The target was a phage tail assembly chaperone from Microbulbifer, or possibly a single domain of it. Its binding site spanned helices and nearby loops, with a stretch of hydrophobic side chains bordered by charged ones.

Target sequence: MAKANAETTNENTQDFEVNVEGQDIQFNVTRSDYNKLVNQLGPGNKVNAFHNFLVSTVTDESKPALLKVLTDKPGSEIAIGSDIYEAYTPDLKVTVKKR

Starting design, a 94-residue minibinder: SELRRALREAQAAVANPGNTNEDVLRAINDNIGAAERARARATSPRKGWLAHEILNRLYIILALVENSPDWRKHAEKAKRFLKRVERLIEQLES

The two are predicted to dock like this:
């Protein structure tokens, strides 16, 4: 299943900065990161899916700040993760009709 | 359609600050049920994917309300997510 991304290396990588109580936390989100989140989300797997997403996409510099926020504020995974999820624009064709 | 009706009810629920968390959760769960039935009836991979995208956004709203003592803190995000769900339903049913 491993396959070179010759056509789409770093395709649709987007950078985000989220301010949490005055603390700026930076993330780099690839298409693969987005797809993993989409596949993991489910009725019984919301917090864990967002936790994994945030930890794997946060920059090295921002990781200590992220972990402190997640520890100090239960449920922050969902709030932060959903903001990034909303803002990420997947490189998908959005059409009413396809032929 | 059942899905559009459920969406409108969910939109109405998050637009009414008089609703309880339970009222909002009920409307979101009804929308989830309708979306799951639409996914089960999907006749193409694209329709299945659209239903999946609808469901994920509804699951997020559900989680925000379930993890807050007061859903109103998340009302504006819920409205934005439901607007996106509306556009996805339009694509699914076109």

The binder's third helix lay along target residues Val38, Leu41, Phe50, Ile78 and Tyr85, while its fourth helix faced the target's Ser82, Asp83 and Glu86. All structures and binding effects here were computed, and none was measured. Each variant was built on the best design so far, called the baseline, and compared with it.

## Variant 1: Y59M+F81D

Next to the baseline, Y59M+F81D was predicted to bind far worse. The binder's Tyr59 had rested on the target's Gly42 and Pro43, and its Phe81 on Ser82, Tyr85 and Glu86. The variant could not be placed reliably on the target. Losing both rings and putting an acid near Glu86 were plausible causes, but their effects could not be separated.

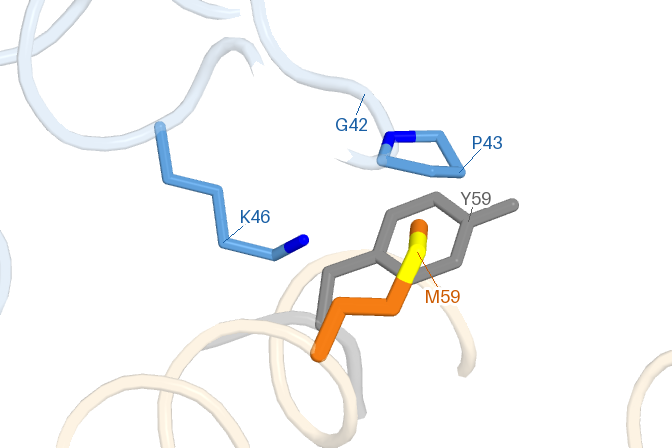
Y59M beside target Gly42, Pro43 and Lys46, with the old side chain in gray, the new one in orange and target residues in blue. In every panel, a dashed line is a polar contact in that particular model; some don't hold up in repeat predictions, and the text doesn't count them.

## Variant 2: H52Y+I60N

Under H52Y+I60N, predicted affinity fell sharply. The binder's His52 had hydrogen-bonded to the backbone of target Val38, while its Ile60 sat against Leu41, Phe50 and Tyr85. Again, no trustworthy complex emerged. Polar asparagine seemed a poor match for that greasy patch, although the mutation at 52 may have contributed.

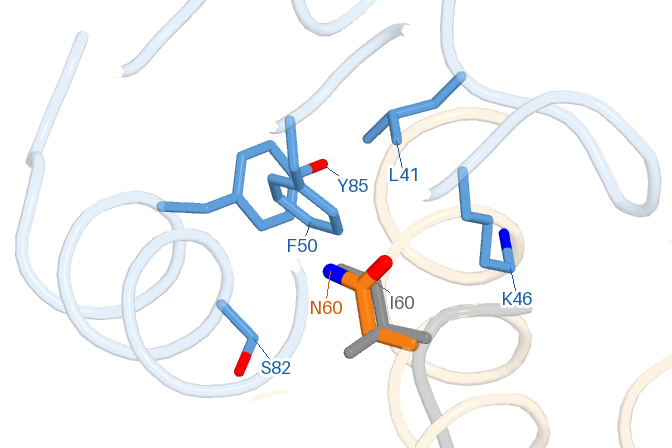
I60N with target Leu41, Phe50 and Tyr85.

## Variant 3: N56L

N56L was a probable improvement in binding, and a large one. In the binder's third helix, Asn56 had touched target Leu41 and hydrogen-bonded to the backbone of Val38. Leucine gave up that bond and packed against both residues, suggesting that hydrophobic contact was worth more here. This variant became the baseline.

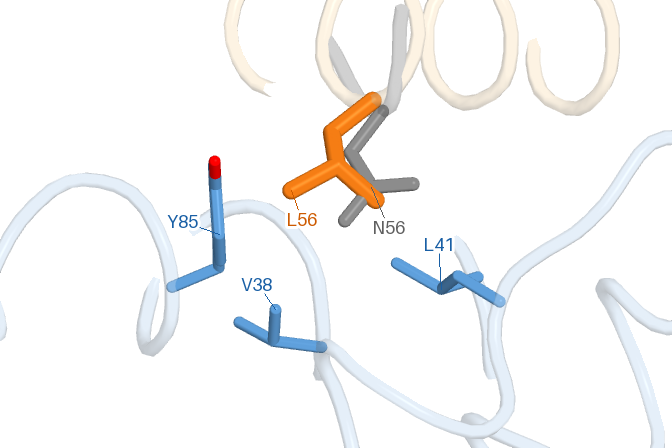
N56L with target Val38, Leu41 and Tyr85.

## Variant 4: Y59W+L62A

In the Y59W+L62A variant, modelled binding was stronger than in the baseline. The binder's Trp59 kept tyrosine's contacts with target Gly42 and Pro43, and its larger ring also reached Leu41 and Lys46. Binder position 62 only grazed Lys46 before and after. Neither mutation could be credited alone, and both were carried forward.

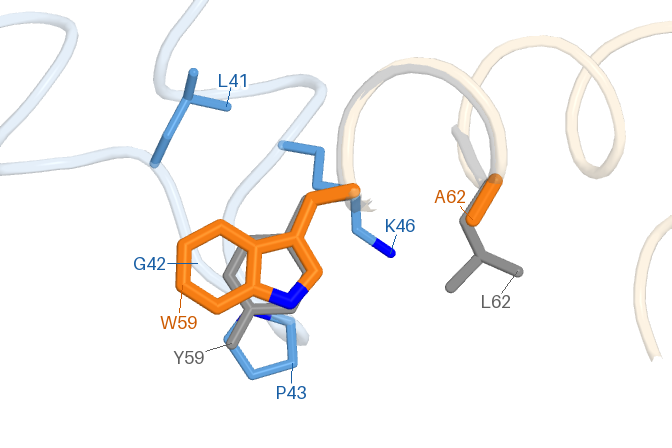
Y59W+L62A with target Leu41, Gly42, Pro43 and Lys46.

## Variant 5: K77A

Consider K77A, which greatly worsened predicted binding. From the binder's fourth helix, Lys77 had hydrogen-bonded to target Ser82 and the backbone of Ala79, and formed a salt bridge with Asp83. Alanine, short and uncharged, made no lasting contact. Extra packing by the binder's Leu64, Arg80 and Phe81 apparently could not replace that network.

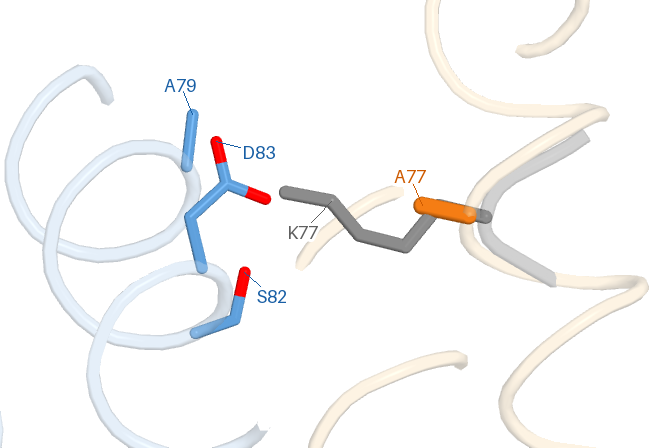
K77A with target Ala79, Ser82 and Asp83.

## Variant 6: A63G

Compared with the baseline, A63G was predicted to bind better. The binder's Ala63 had pressed against target Lys46 and Ile78, which glycine only brushed. Binder Leu64 gained contact with target Ala79, while binder Asn67 lost contact with Ile78. Glycine usually costs helix stability, but removing the methyl group may have let this helix settle more comfortably. The mutation joined the baseline.

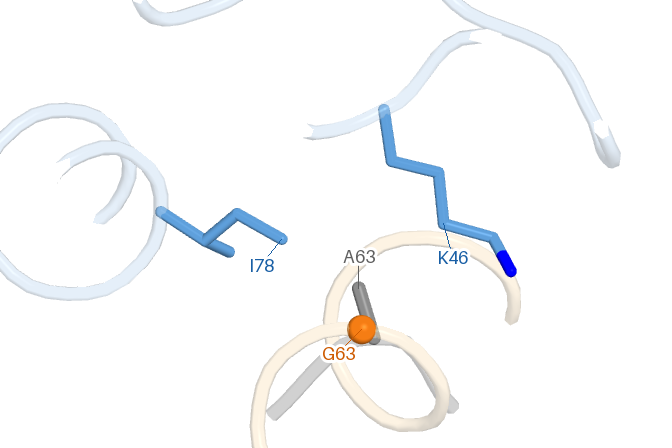
A63G with target Lys46 and Ile78.

## Variant 7: I60P

Under I60P, computed affinity dropped steeply. Proline at binder position 60 still met target Leu41 and Phe50 but lost isoleucine's contact with Tyr85. It also lacks the backbone hydrogen that a helix uses for bonding, so it may have distorted the third helix in the middle of the interface.

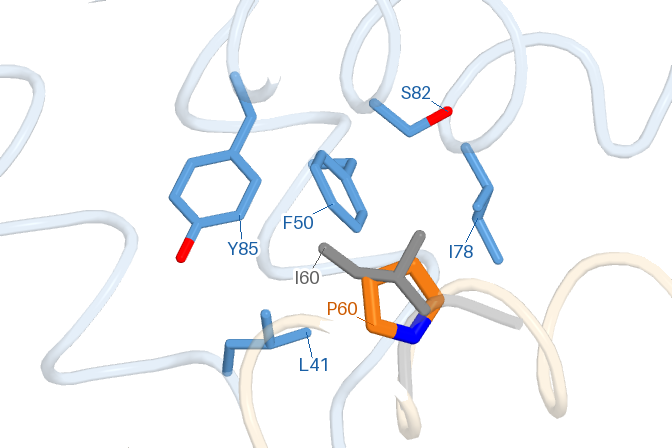
I60P with target Leu41, Phe50 and Tyr85.

## Variant 8: N67W+K77N

N67W+K77N was a probable impairment, and a severe one. The binder's Asn67 had touched target Gly75, whereas tryptophan spread across Val47, Pro74, Gly75 and Ile78. At binder position 77, however, the lysine network shrank to a hydrogen bond with Asp83, and binder Trp59 lost contact with Lys46. The added packing either did not help or was outweighed.

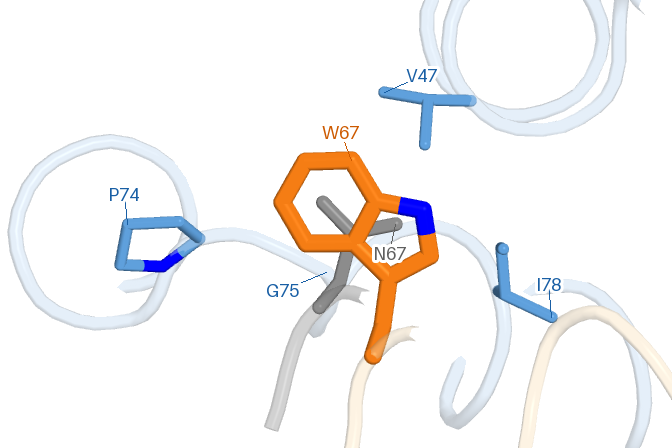
N67W with target Val47, Pro74, Gly75 and Ile78.

## Variant 9: H74I

In the H74I variant, predicted binding was about as strong as in the baseline. His74, in the binder's fourth helix, had only skimmed target Ala79, and isoleucine found no stable partner. The position seemed too peripheral to matter much, and histidine stayed.

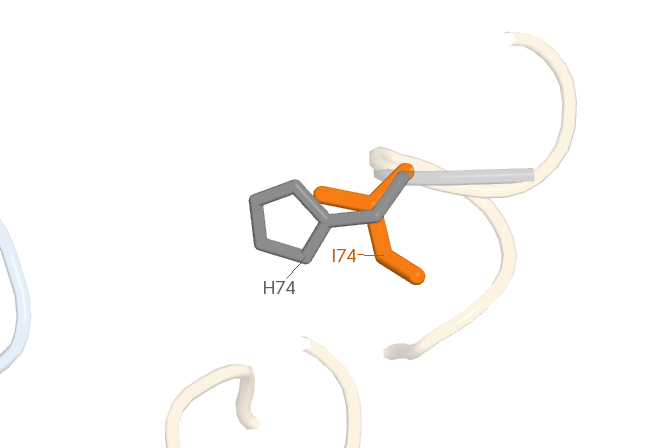
H74I, with the old binder laid onto the new pose and no target residue close enough to draw.

## Variant 10: K77N

Take K77N, which on its own made modelled binding far worse. Asparagine at binder position 77 scarcely reached target Asp83 and lost the hydrogen bonds to Ala79 and Ser82. Binder Arg80 switched its salt bridge from Glu86 to Asp83, with no apparent rescue. This mutation could therefore have accounted for the setback in variant 8.

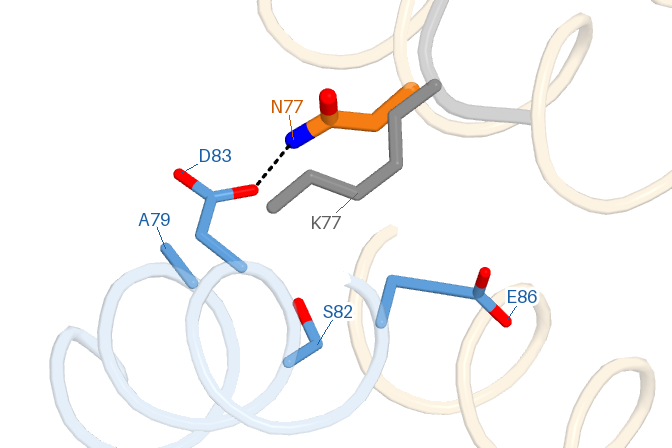
K77N with target Ala79, Ser82, Asp83 and Glu86.

## Variant 11: K77Y

Next to the baseline, K77Y was expected to bind far worse. The binder's new tyrosine packed against target Ser82 and Asp83 and hydrogen-bonded to both, but lysine's salt bridge and its bond to Ala79 were gone. Neighbouring contacts shifted too, with binder Phe81 leaving target Tyr85. Together with the alanine and asparagine results, this suggested a need for both reach and positive charge.

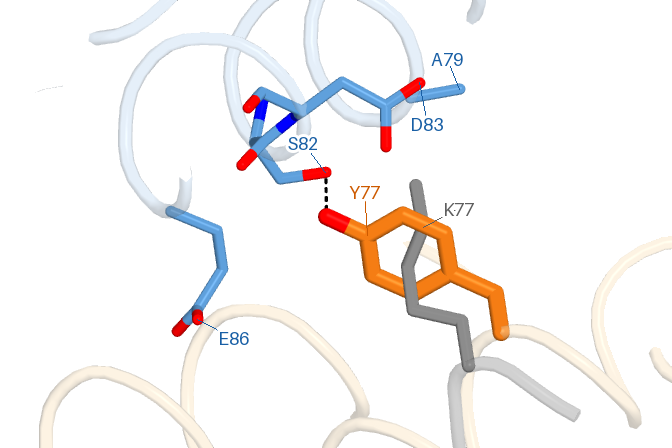
K77Y with target Ala79, Ser82, Asp83 and Glu86.

## Variant 12: N67L

Under N67L, predicted affinity held roughly steady. Leucine at binder position 67 kept the contact with target Gly75 and added Ile78, while binder Trp59 slipped off Lys46. The gain and loss may have cancelled, and the baseline kept asparagine.

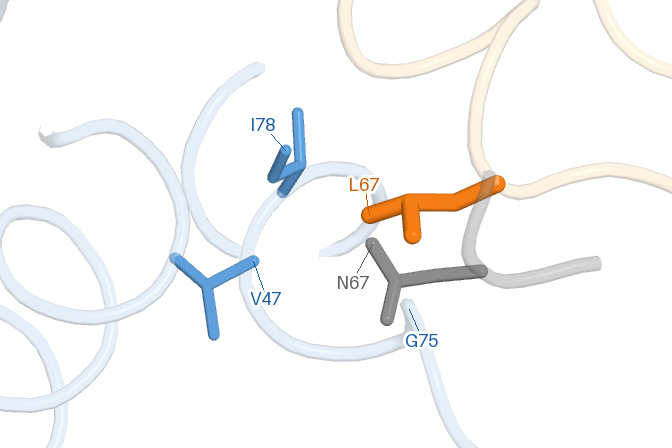
N67L with target Val47, Gly75 and Ile78.

## Variant 13: R80K+F81V

For R80K+F81V, the prediction was a large impairment. In the binder's fourth helix, Arg80 had formed a salt bridge with target Glu86, and Phe81 had leaned on Tyr85 and Glu86. Neither replacement held a steady contact, even though lysine preserved the charge. Both shorter side chains may have lacked the reach, but their separate costs were unknown.

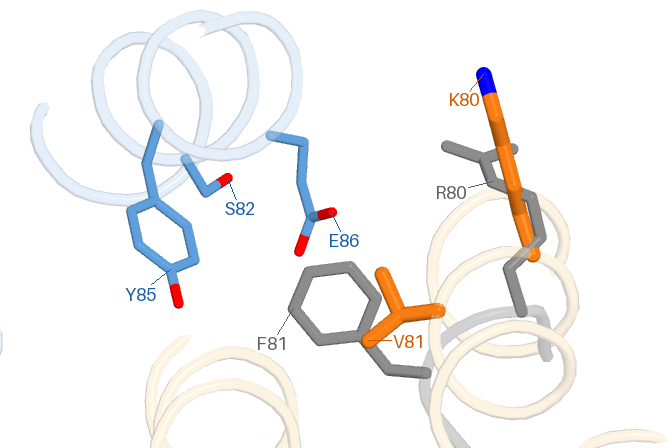
R80K+F81V with target Ser82, Tyr85 and Glu86.

## Variant 14: A62E+G63W

In the A62E+G63W variant, computed binding was much weaker than in the baseline. The binder's Glu62, like alanine, hardly met target Lys46. Its Trp63 packed against Lys46, Gly75 and Ile78 where glycine had made little contact, but binder Trp59 and Ile60 lost target Leu41, and binder Leu64 lost Ile78. The bulky ring may have wedged the helix away, although it was not tested alone.

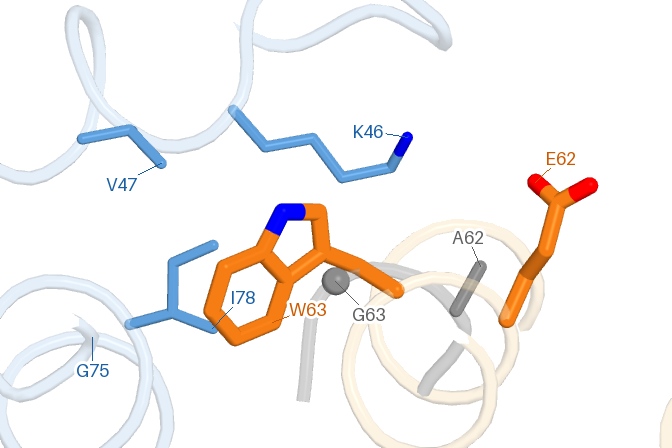
A62E+G63W with target Lys46, Val47, Gly75 and Ile78.

## Variant 15: I60T+F81N

Consider I60T+F81N, which worsened predicted binding. The binder's Thr60 only grazed the hydrophobic patch that isoleucine had covered, and its Asn81 traded aromatic packing for a hydrogen bond to target Glu86. Binder Glu53 gained hydrogen bonds to target Tyr34 and Tyr85, while binder Arg57 lost its bond to Tyr85. The new polar contacts seemed insufficient to repay the lost packing.

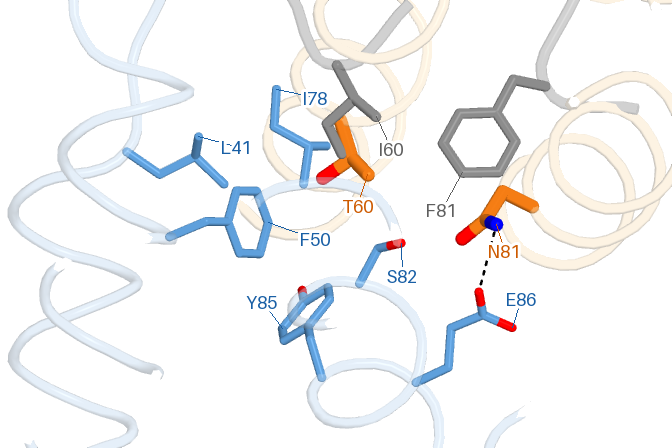
I60T+F81N with target Leu41, Phe50, Tyr85 and Glu86.

## Variant 16: E53Q

Set against the baseline, E53Q was predicted to bind about equally well. Glu53, in the binder's third helix, had made only glancing contact with target Tyr85, and glutamine made none that lasted. The charge appeared to matter little, and the mutation was not kept.

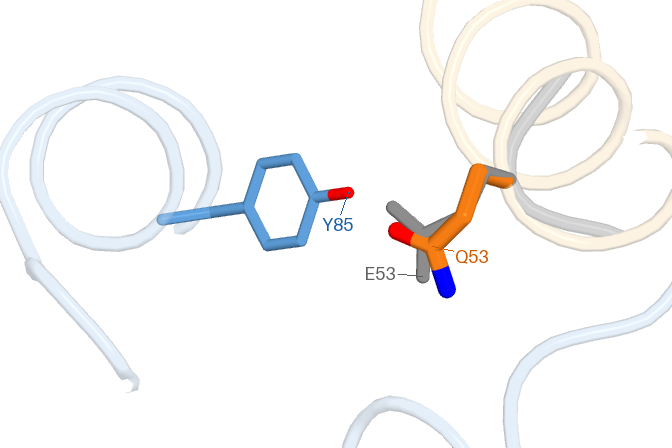
E53Q with target Tyr85.

## Variant 17: I60H

Under I60H, modelled affinity went down markedly. Histidine at binder position 60 kept contact with target Phe50 and Tyr85 and added Ser82, but lost Leu41. A flat, polar ring probably fitted this hydrophobic patch less well than branched isoleucine.

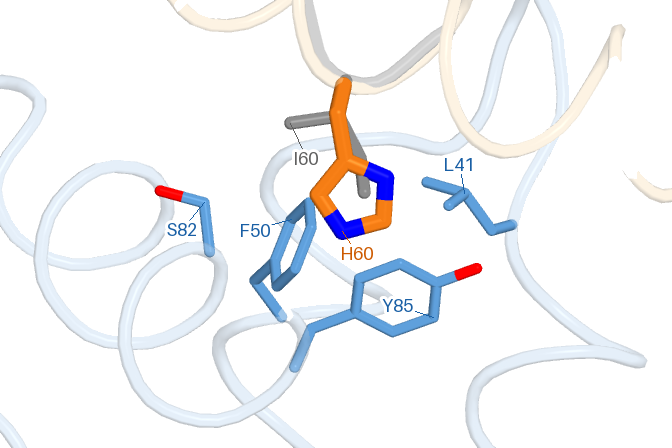
I60H with target Leu41, Phe50, Ser82 and Tyr85, the old binder laid onto the new pose.

## Variant 18: W59Y

In the W59Y variant, expected binding was about as strong as in the baseline. Restoring the binder's tyrosine preserved packing with target Leu41, Gly42 and Pro43, though not Lys46. Either ring seemed adequate in this setting, a reason not to credit variant 4's gain to tryptophan alone. Trp59 stayed.

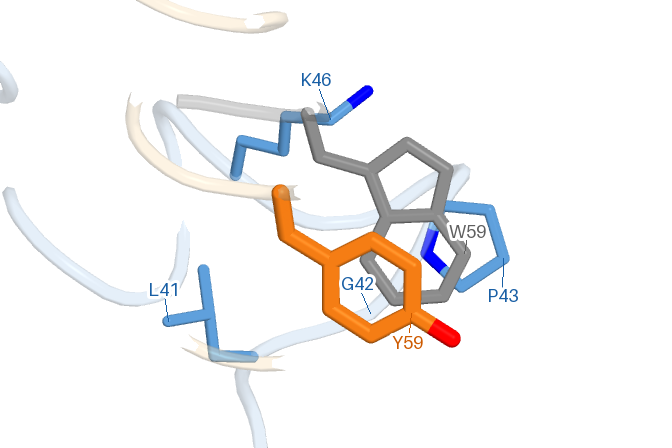
W59Y with target Leu41, Gly42, Pro43 and Lys46.

## Variant 19: A62Q

Take A62Q, which left predicted binding about the same. The binder's Ala62 had scarcely reached target Lys46, whereas glutamine packed against it and formed a hydrogen bond. The contacts did not explain why this brought no benefit, and alanine was retained.

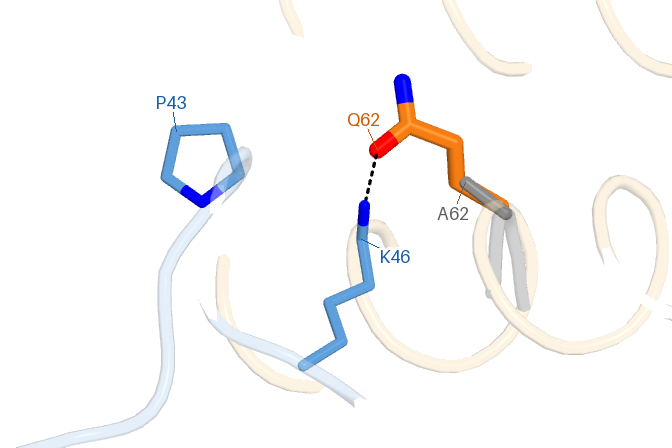
A62Q with target Pro43 and Lys46.

## The best design and what the target favored

The best design was variant 6, carrying N56L+Y59W+L62A+A63G. It was predicted to bind far better than the start, and its interface was modelled with confidence.

Final sequence: SELRRALREAQAAVANPGNTNEDVLRAINDNIGAAERARARATSPRKGWLAHEILLRLWIIAGLVENSPDWRKHAEKAKRFLKRVERLIEQLES

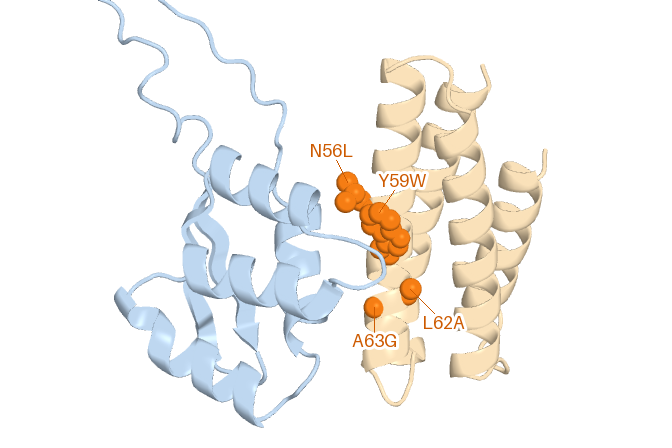
The whole final complex, with the target in pale blue, the binder in pale orange and side chains that differ from the start as orange spheres.

Along the binder's third helix, the predictions favored a hydrophobic face: leucine at 56 against target Val38 and Leu41, tryptophan or tyrosine at 59 over the Gly42 and Pro43 loop, and isoleucine at 60 against Leu41, Phe50 and Tyr85. Binder position 63 did best with glycine. Binder Arg57 met target Tyr85, binder Leu64 met Ile78 and Ala79, and binder Glu66 paired with Lys46, but these positions were never varied.

On the binder's fourth helix, the predictions strongly favored lysine at 77, whose long, positive side chain linked target Ala79, Ser82 and Asp83. They also supported keeping binder Arg80 beside Glu86 and binder Phe81 against Tyr85, although that evidence came only from paired mutations. The single mutations tried at binder positions 53, 62, 67 and 74 made little difference.

The clearest things to avoid, by these predictions, were replacing the binder's Lys77 and putting proline or a polar side chain at 60. Bulk at 63 and loss of the ring at 81 were likely liabilities too. Extra contacts at the edges did not make up for disturbing the hydrophobic centre or the lysine network.